Scientist: A phenylalanine on a helix marks our site on the PRD domain of Staphylococcus aureus GlcT. The target is: IADDNVLQVIIDSLNFISNTAMNVDSKQLVVSLTDHIIFAYKRLKQNQVISNPFVMETMQLYSDAYHIAKQVIDQLNAALDVHFPEDEIGFIALHIASNTEDLSM

The starting antibody Fv is: VH: QVQLVQSGAEVKKPGASVKVSCKASGYTNVDDAINWVRQAPRQGLEWMGMIGLLFPLSRYAQKFKDRVTMTRDTSTSTVYMELSSLRSEDTAVYYCARSNLGYPPNGFDYWGQGTLVTVSS VL: DIVMTQTPLSLSVTPGQPASISCRSSESLLDSDGYNYLYWYLHKPGQPPQLLIYLASNRASGVPDRFSGSGSGTDFTLKISRVEAEDVGVYYCMQFLGSTYTFGGGTKVEIK

Predicted structure:
């Protein structure tokens, strides 16, 4: 359903995460984050509402994952010529944290 | 399409605790949260709190924050709500309900079947 | 916490006639994104609650078009254009804006 350009940009972001984050479970990361980004992109194109009540907690508890997620969002915005809302950083950070053992604590 | 299945009815004495489970099946996302809502006899719906299905962050209603604990087992996609220091006023049907925090904010779109908890001396 | 107040407490409606339920919030539910985080649920006897309306005015999947929601800020209304026997139950508004959520006290709808 996503075109080849969007899929390639997602792959580049996953590679960035794998090369930047420590202790990455790459198989789980690919599955969870690919589906999320495709969905988030569709949400954005449809001007649908997003709300993340845990953004502050995520930033404080999973600061490394949050920082990586911000870089991923910047890359997606640039490559896809879009502006993801900042609440999306929190969701991507949760996906990263869940696959880099930050949540295993 | 998500299914929520709760544990069975419980009878407890005042002062005890109860732990109700809610197992999610079907497709789940990292941004799904499980909410607990109860209804006492002849009373309205009352939100108790929520916990992430795949992340350990939670929020409790102020009324319950000192007595409720919500936990999760990600390997079985199960959430637990434990209410301590039970009183007769805690007799209610307890529901779990899914919300997706990231898309769309549809409120509580899937509900469990409910669990009757009876607190009697 | 945001307090949600519903009126009336109960309605007795002749089948086929309209019904209207009011919900007021103690704080504005209009978020900076332009949406009102106000939701309507129906709790029928013997069933779990079901979502009817989300974001003040959007019908949930499978909800008949005789149900409509309206309002903004602090004042919201649920309308049923023609009440049917299957619409019996207790209707609740809920705010979903903050970090904690609250229901209104409920409005019982009966057929007379």
């Amino acid at each position: 359903i996503a075109d080849d350009n969007v899929l390639q940009v997602i792959i580049d972001s996953l590679n960035f995460i794998s090369n930047t984050a420590m202790n990455v479970d790459s198989k789980q990361l690919v599955v969870s984050l690919t589906d999320h980004i495709i969905f988030a992109y569709k949400r954005l194109k449809q001007n649908q509402v997003i709300s993340n009540p845990f953004v502050m907690e995520t930033m404080q508890l999973y600061s490394d994952a949050y920082h990586i997620a911000k870089q991923v969002i910047d890359q997606l915005n640039a490559a896809l010529d879009v502006h993801f809302p900042e609440d999306e950083i929190g969701f991507i950070a949760l996906h990263i944290a869940s696959n880099t053992e930050d949540l295993s604590m | 399409q998500v299914q929520l299945v709760q544990s069975g009815a419980e009878v407890k004495k005042p002062g005890a605790s109860v732990k109700v489970s809610c197992k999610a099946s079907g497709y789940t996302n990292v941004d799904d949260a499980i909410n607990w809502v109860r209804q006492a006899p002849r009373q309205g719906l009352e939100w108790m709190g929520m916990i992430g299905l795949l992340f350990p962050l939670s929020r409790y209603a102020q009324k319950f924050k000192d007595r409720v604990t919500m936990t999760r087992d990600t390997s079985t996609s199960t959430v637990y709500m434990e209410l301590s220091s039970l009183r007769s006023e805690d007799t209610a049907v307890y529901y779990c309900a899914r919300s997706n925090l990231g898309y769309p904010p549809n409120g509580f779109d899937y509900w469990g079947q409910g669990t009757l908890v009876t607190v009697s001396s | 916490d945001i307090v949600m107040t519903q009126t009336p407490l109960s309605l007795s409606v002749t089948p086929g006639q309209p019904a209207s339920i009011s919900c007021r919030s103690s704080e504005s539910l209009l978020d900076s994104d332009g949406y009102n985080y106000l939701y309507w649920y129906l709790h029928k006897p013997g069933q779990p609650p079901q979502l009817l309306i989300y974001l003040a005015s959007n019908r949930a999947s499978g909800v008949p078009d005789r149900f409509s929601g309206s309002g903004s800020g602090t004042d919201f209304t649920l309308k049923i254009s023609r009440v049917e026997a299957e619409d019996v139950g207790v209707y609740y508004c809920m705010q979903f804006l903050g970090s904690t959520y609250t229901f209104g006290g409920g409005t019982k709808v009966e057929i007379k």

Colleague: Every structure and binding verdict here is predicted rather than measured. Numbering is sequential along each chain. Antibody residues are marked heavy or light; the rest are the target's.

Scientist: Will heavy P105G with light D33N let the antibody engage more strongly?

Colleague: Yes, predictions say, and this becomes the working design. A credible binding mode appears where there was none. Heavy Gly105 makes no lasting contact and light Asn33 only grazes Asn47 and Val49, so loop flexibility or charge removal may be responsible.

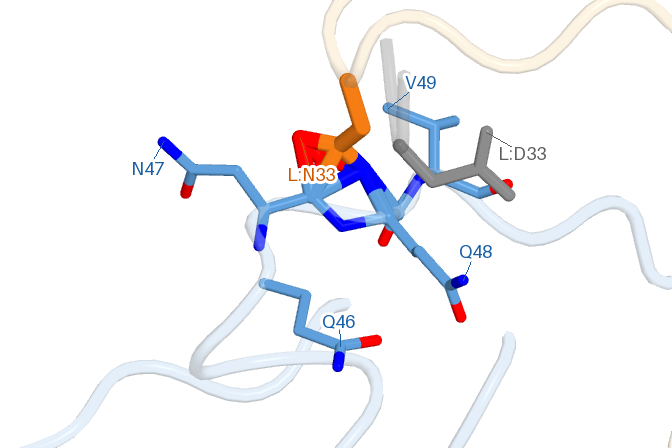
Light D33N near Asn47 and Val49, with the old side chain gray, the new orange and target residues blue. Throughout, dashed lines are the polar contacts of just the one model drawn; only those that persist from model to model count as bonds in the text.

Scientist: True or false: heavy R59F with heavy G102Y strengthens binding.

Colleague: False; predicted binding weakens, with no reliable placement. Phenylalanine cannot reproduce heavy Arg59's salt bridge to Glu57, and tyrosine may crowd Arg43, which heavy Gly102's backbone hydrogen-bonds.

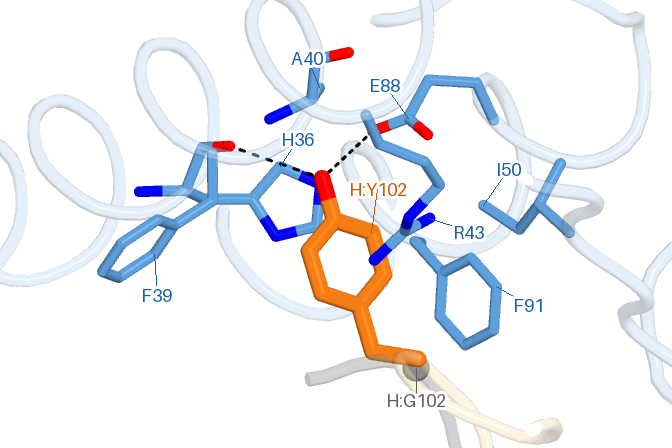
Heavy G102Y near Arg43 and Phe91.

Scientist: Should heavy D31Y and light Y37W go into affinity maturation?

Colleague: Yes; they boost modelled binding, and both stay. Heavy Tyr31 keeps aspartate's Phe91 contact, adds Phe39, and hydrogen-bonds to His36 and Arg43 instead of His95. Light Trp37 rests against Val49 and Ser51, on a loop tyrosine only brushed. Either larger side chain could be helping.

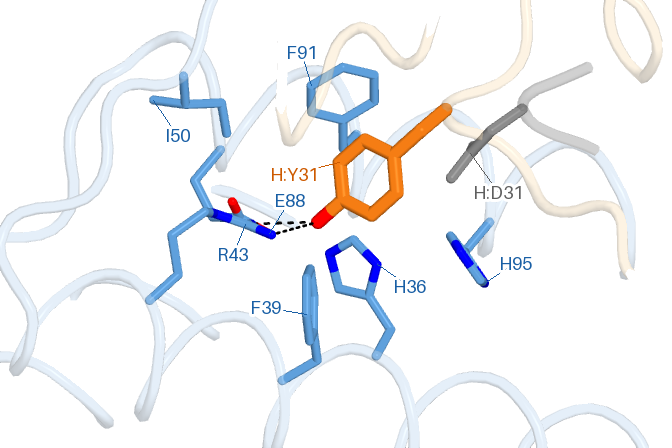
Heavy D31Y among His36, Arg43 and Phe91.

Scientist: If the working design acquires heavy L54N and heavy P104F, which way does binding move?

Colleague: Downward, in the prediction. Heavy Asn54 gains a backbone hydrogen bond to Ser98, but heavy Phe104 trades proline's Val49 and Ile50 contacts for Gln48, perhaps a poorer hydrophobic match.

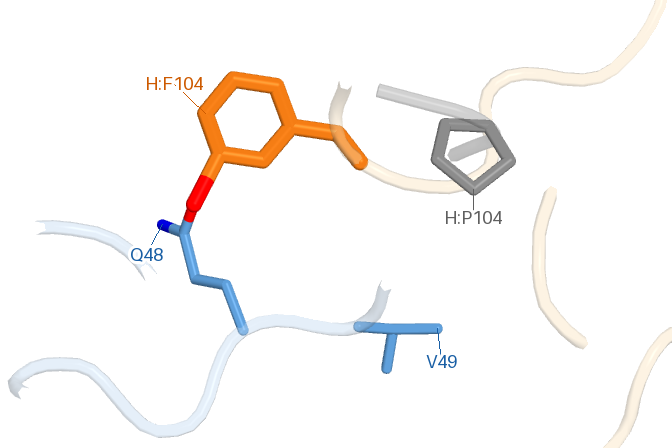
Heavy P104F beside Gln48 and Val49.

Scientist: Will heavy Y31Q, S58L and L101H tighten the grip?

Colleague: No, expect a far weaker one, without convincing docking. Heavy Tyr31 and Leu101 both cover Phe91, which polar replacements probably suit less. Heavy Ser58 only skimmed Phe54, though its substitution could contribute.

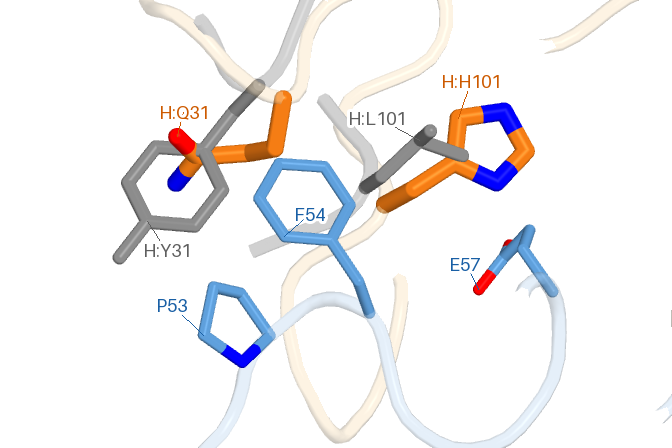
Heavy Y31Q and L101H, with Pro53, Phe54 and Glu57.

Scientist: True or false: heavy L101M with G102L improves binding.

Colleague: False; computed binding is essentially unchanged. Heavy Met101 keeps the backbone bond to Ser51 and adds Asn52 and Phe54, while heavy Leu102 presses on Arg43 and Phe91. Heavy Val30 leaves Leu94 and His95, possibly cancelling the gains.

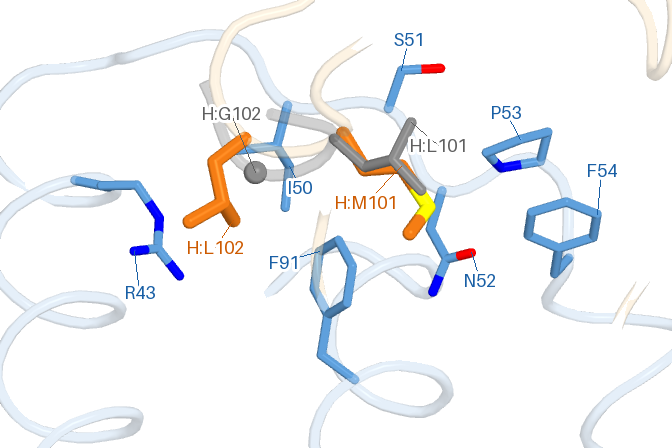
Heavy L101M and G102L near Arg43, Ser51 and Phe91.

Scientist: Should heavy D32N, L57I and L101G go forward?

Colleague: No; they badly undermine predicted binding, leaving no dependable placement. Glycine removes heavy Leu101's packing against Pro53 and Phe91, and isoleucine may disturb heavy Leu57's fit against Phe54. Heavy Asp32 had no stable contact.

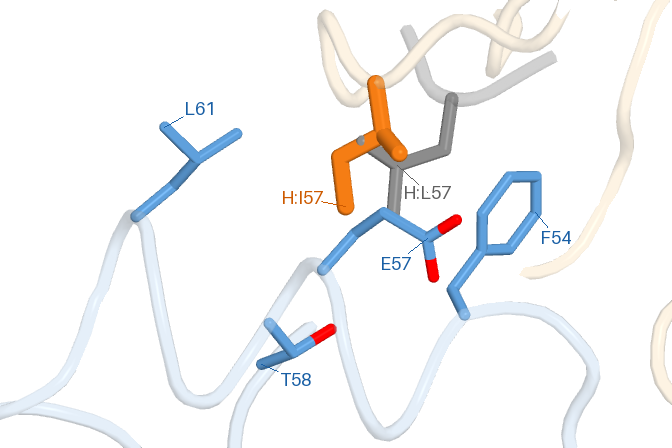
Heavy L57I near Phe54 and Glu57.

Scientist: Suppose we add heavy L101M and P104L. Where does binding go?

Colleague: Probably nowhere; the prediction stays flat. Heavy Met101 adds Asn52 and Leu94, while heavy Leu104 gives up proline's hold on Val49 and Ile50, perhaps an even exchange.

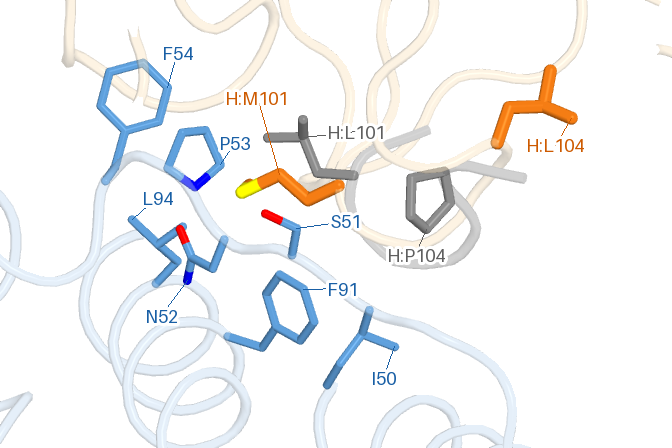
Heavy L101M and P104L, with Ile50, Asn52 and Leu94.

Scientist: Will heavy R59N and P104M make it engage more strongly?

Colleague: No, less strongly, as modelled. Heavy Asn59 loses the Glu57 salt bridge and the hydrogen bond to Pro53's backbone. Heavy Met104 shifts its packing to Gln48 and forms a backbone bond with Val49, apparently too little compensation.

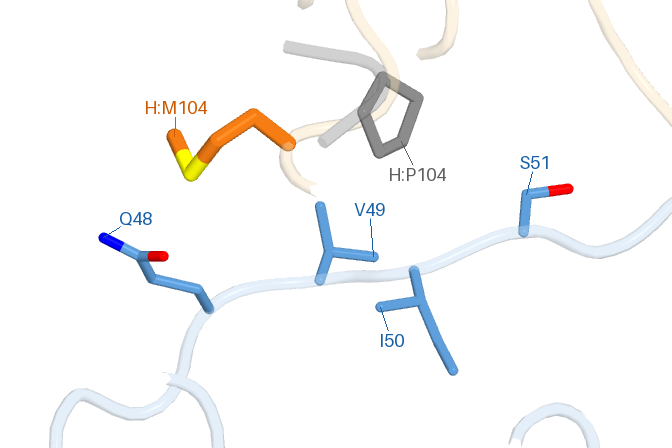
Heavy P104M beside Gln48 and Val49.

Scientist: True or false: heavy L57F with Y103R strengthens binding.

Colleague: False; predicted binding hardly changes. Heavy Phe57 extends leucine's reach to Thr58, Leu61 and Tyr62, and heavy Arg103 contacts Phe39 instead of Gln48. Heavy Tyr31 loses Arg43, which may offset the broader packing.

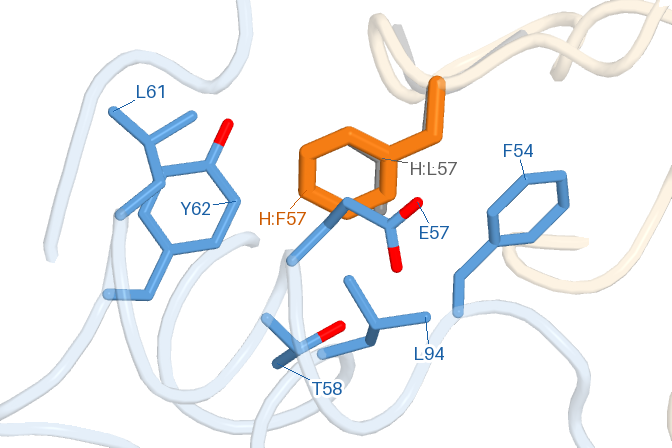
Heavy L57F among Phe54, Leu61 and Tyr62.

Scientist: Do heavy V30T and G102I belong in the maturation round?

Colleague: No; they reduce computed binding. The antibody shifts, and heavy Ile102 meets Phe91 as heavy Tyr31 leaves it. Heavy Thr30 merely grazes His95, where valine covered His36, Leu94 and His95, suggesting this patch prefers a nonpolar partner.

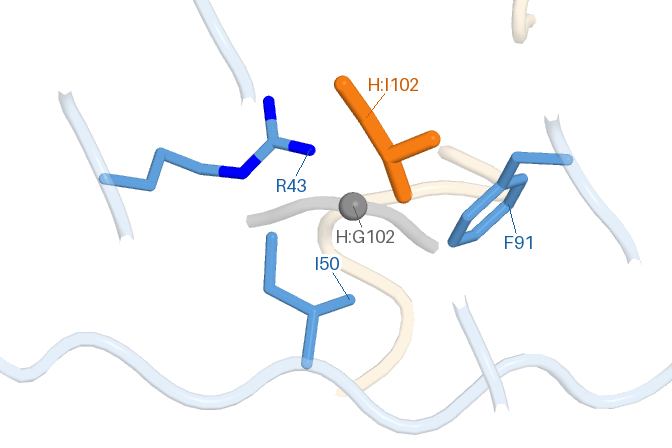
Heavy G102I near Arg43, Ile50 and Phe91.

Scientist: With heavy L57M and light W37Y, which direction would binding take?

Colleague: Most likely downward, by prediction. Heavy Met57 swaps Glu57 for Leu61, and light Tyr37 keeps Ser51 but loses Val49. Tryptophan's broader ring may matter, although this mutant doesn't isolate it.

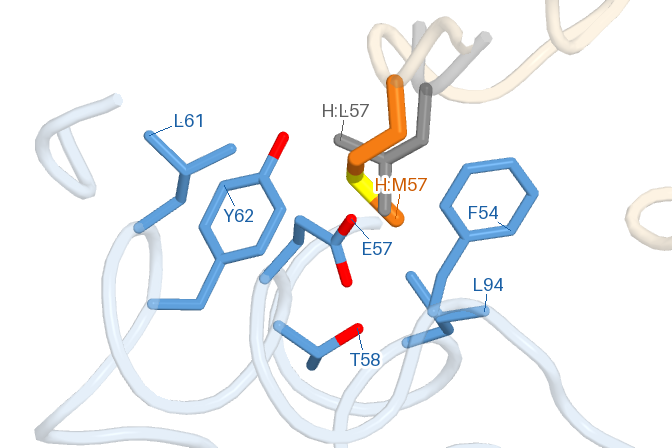
Heavy L57M near Phe54, Glu57 and Leu61.

Scientist: Will heavy L101Y and P104V give a firmer hold?

Colleague: No, a far weaker one is predicted, with no trustworthy binding mode. Tyrosine may be too bulky for heavy Leu101's place against Pro53 and Phe91, and replacing proline could loosen the loop beside Val49.

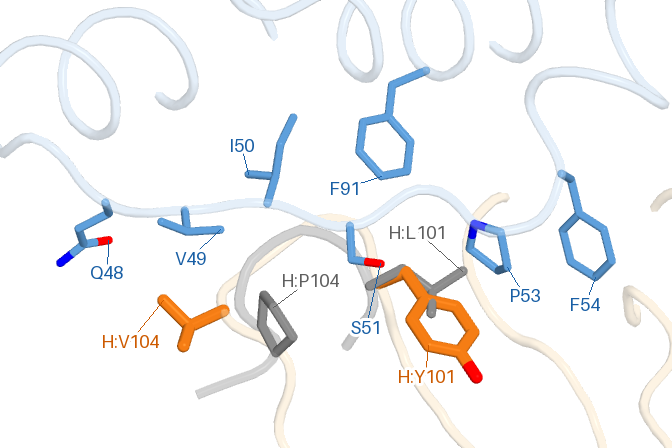
Heavy L101Y and P104V, with Val49, Pro53 and Phe91.

Scientist: True or false: heavy R59L with Y103S improves binding.

Colleague: False; modelled binding stays about level. Heavy Leu59 retains only Phe54, and heavy Ser103 loses Gln48, while heavy Pro56 picks up Leu103 and Met105. The Glu57 salt bridge therefore seems dispensable here.

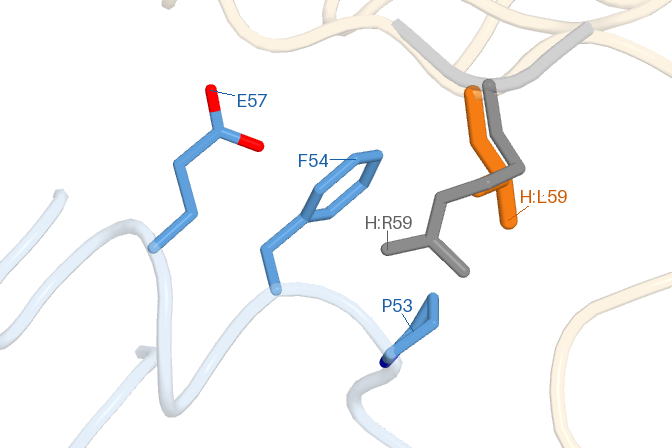
Heavy R59L beside Pro53, Phe54 and Glu57.

Scientist: Should heavy V30I and light Y35N go into maturation?

Colleague: Yes; predicted binding rises greatly, and both join the working design. Heavy Ile30 keeps Leu94 and His95 and exchanges His36 for Phe91, while light Asn35 eases off Val49. Heavy Phe55, Pro56 and Leu57 also gain contacts. Better hydrophobic seating is plausible, but neither substitution earns sole credit.

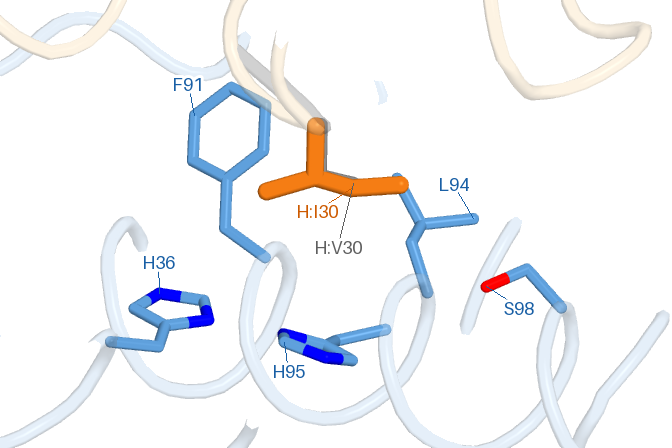
Heavy V30I near Phe91, Leu94 and His95.

Scientist: If it now acquires heavy L101M, G102L and P104L, where does binding move?

Colleague: Slightly upward, we expect, so all three stay. Heavy Met101 adds Asn52 and Pro53, and heavy Leu102 replaces glycine's backbone bond to Arg43 with packing against Arg43 and Phe91. That may just outweigh heavy Leu104 releasing Val49, Ile50 and Ser51.

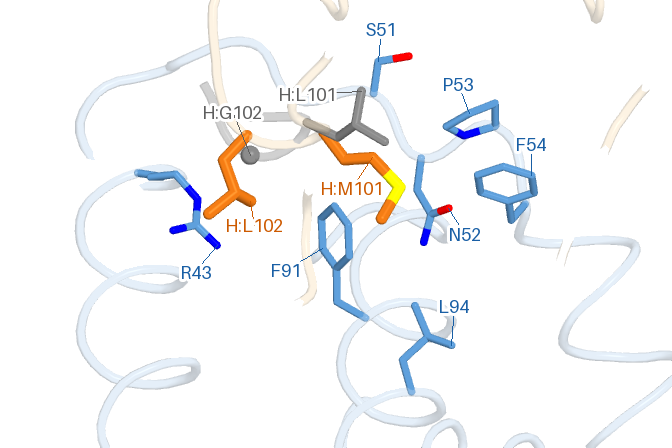
Heavy L101M and G102L among Arg43, Pro53 and Phe91.

Scientist: Will heavy M101G, heavy L102G and light N36T strengthen engagement?

Colleague: No, predicted binding falls steeply. The backbone bond to Ser51 survives, but both glycines lose Phe91, suggesting that bond needs side-chain packing around it. Light position 36 has no persistent contact either way.

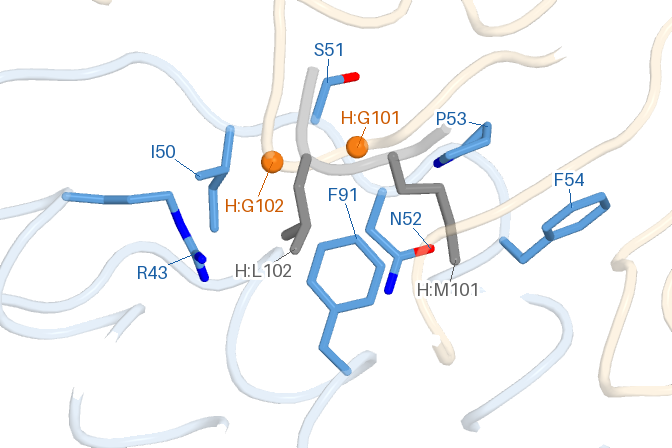
Heavy M101G and L102G near Ser51 and Phe91.

Scientist: Which design comes out best?

Colleague: The one carrying heavy V30I, D31Y, L101M, G102L, P104L and P105G, with light D33N, Y35N and Y37W. It has a confidently modelled interface and far better predicted binding than the start: VH: QVQLVQSGAEVKKPGASVKVSCKASGYTNIYDAINWVRQAPRQGLEWMGMIGLLFPLSRYAQKFKDRVTMTRDTSTSTVYMELSSLRSEDTAVYYCARSNMLYLGNGFDYWGQGTLVTVSS VL: DIVMTQTPLSLSVTPGQPASISCRSSESLLDSNGNNWLYWYLHKPGQPPQLLIYLASNRASGVPDRFSGSGSGTDFTLKISRVEAEDVGVYYCMQFLGSTYTFGGGTKVEIK

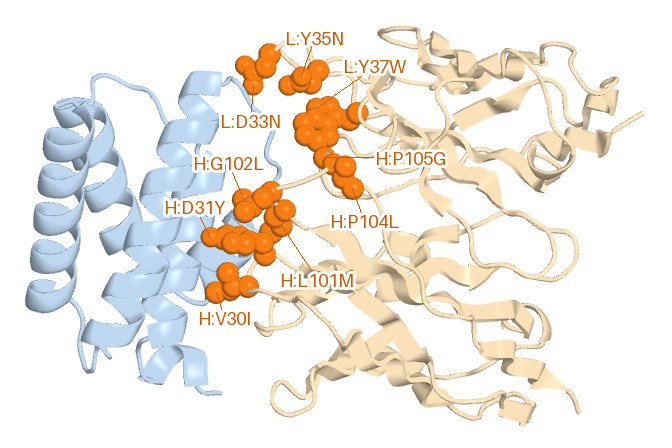
The final complex, target pale blue and antibody pale orange, with changed side chains as orange spheres.

Scientist: So what does this target want?

Colleague: The predictions favor hydrophobic cover around Phe91, edged with hydrogen bonds. That means leucine or methionine at heavy 101, its backbone paired with Ser51; tyrosine at heavy 31, reaching His36 and His95; and isoleucine at heavy 30, against Leu94. Leucine fits at heavy 102. They also favor a nonpolar heavy 57 against Phe54 and tryptophan at light 37 over Val49. Heavy Arg59 pairs with Glu57, though leucine there seems tolerated.

They disfavor glycine, histidine or tyrosine at heavy 101, tyrosine or isoleucine at heavy 102, and threonine at heavy 30. Because every mutant combines substitutions, each of these preferences remains an inference.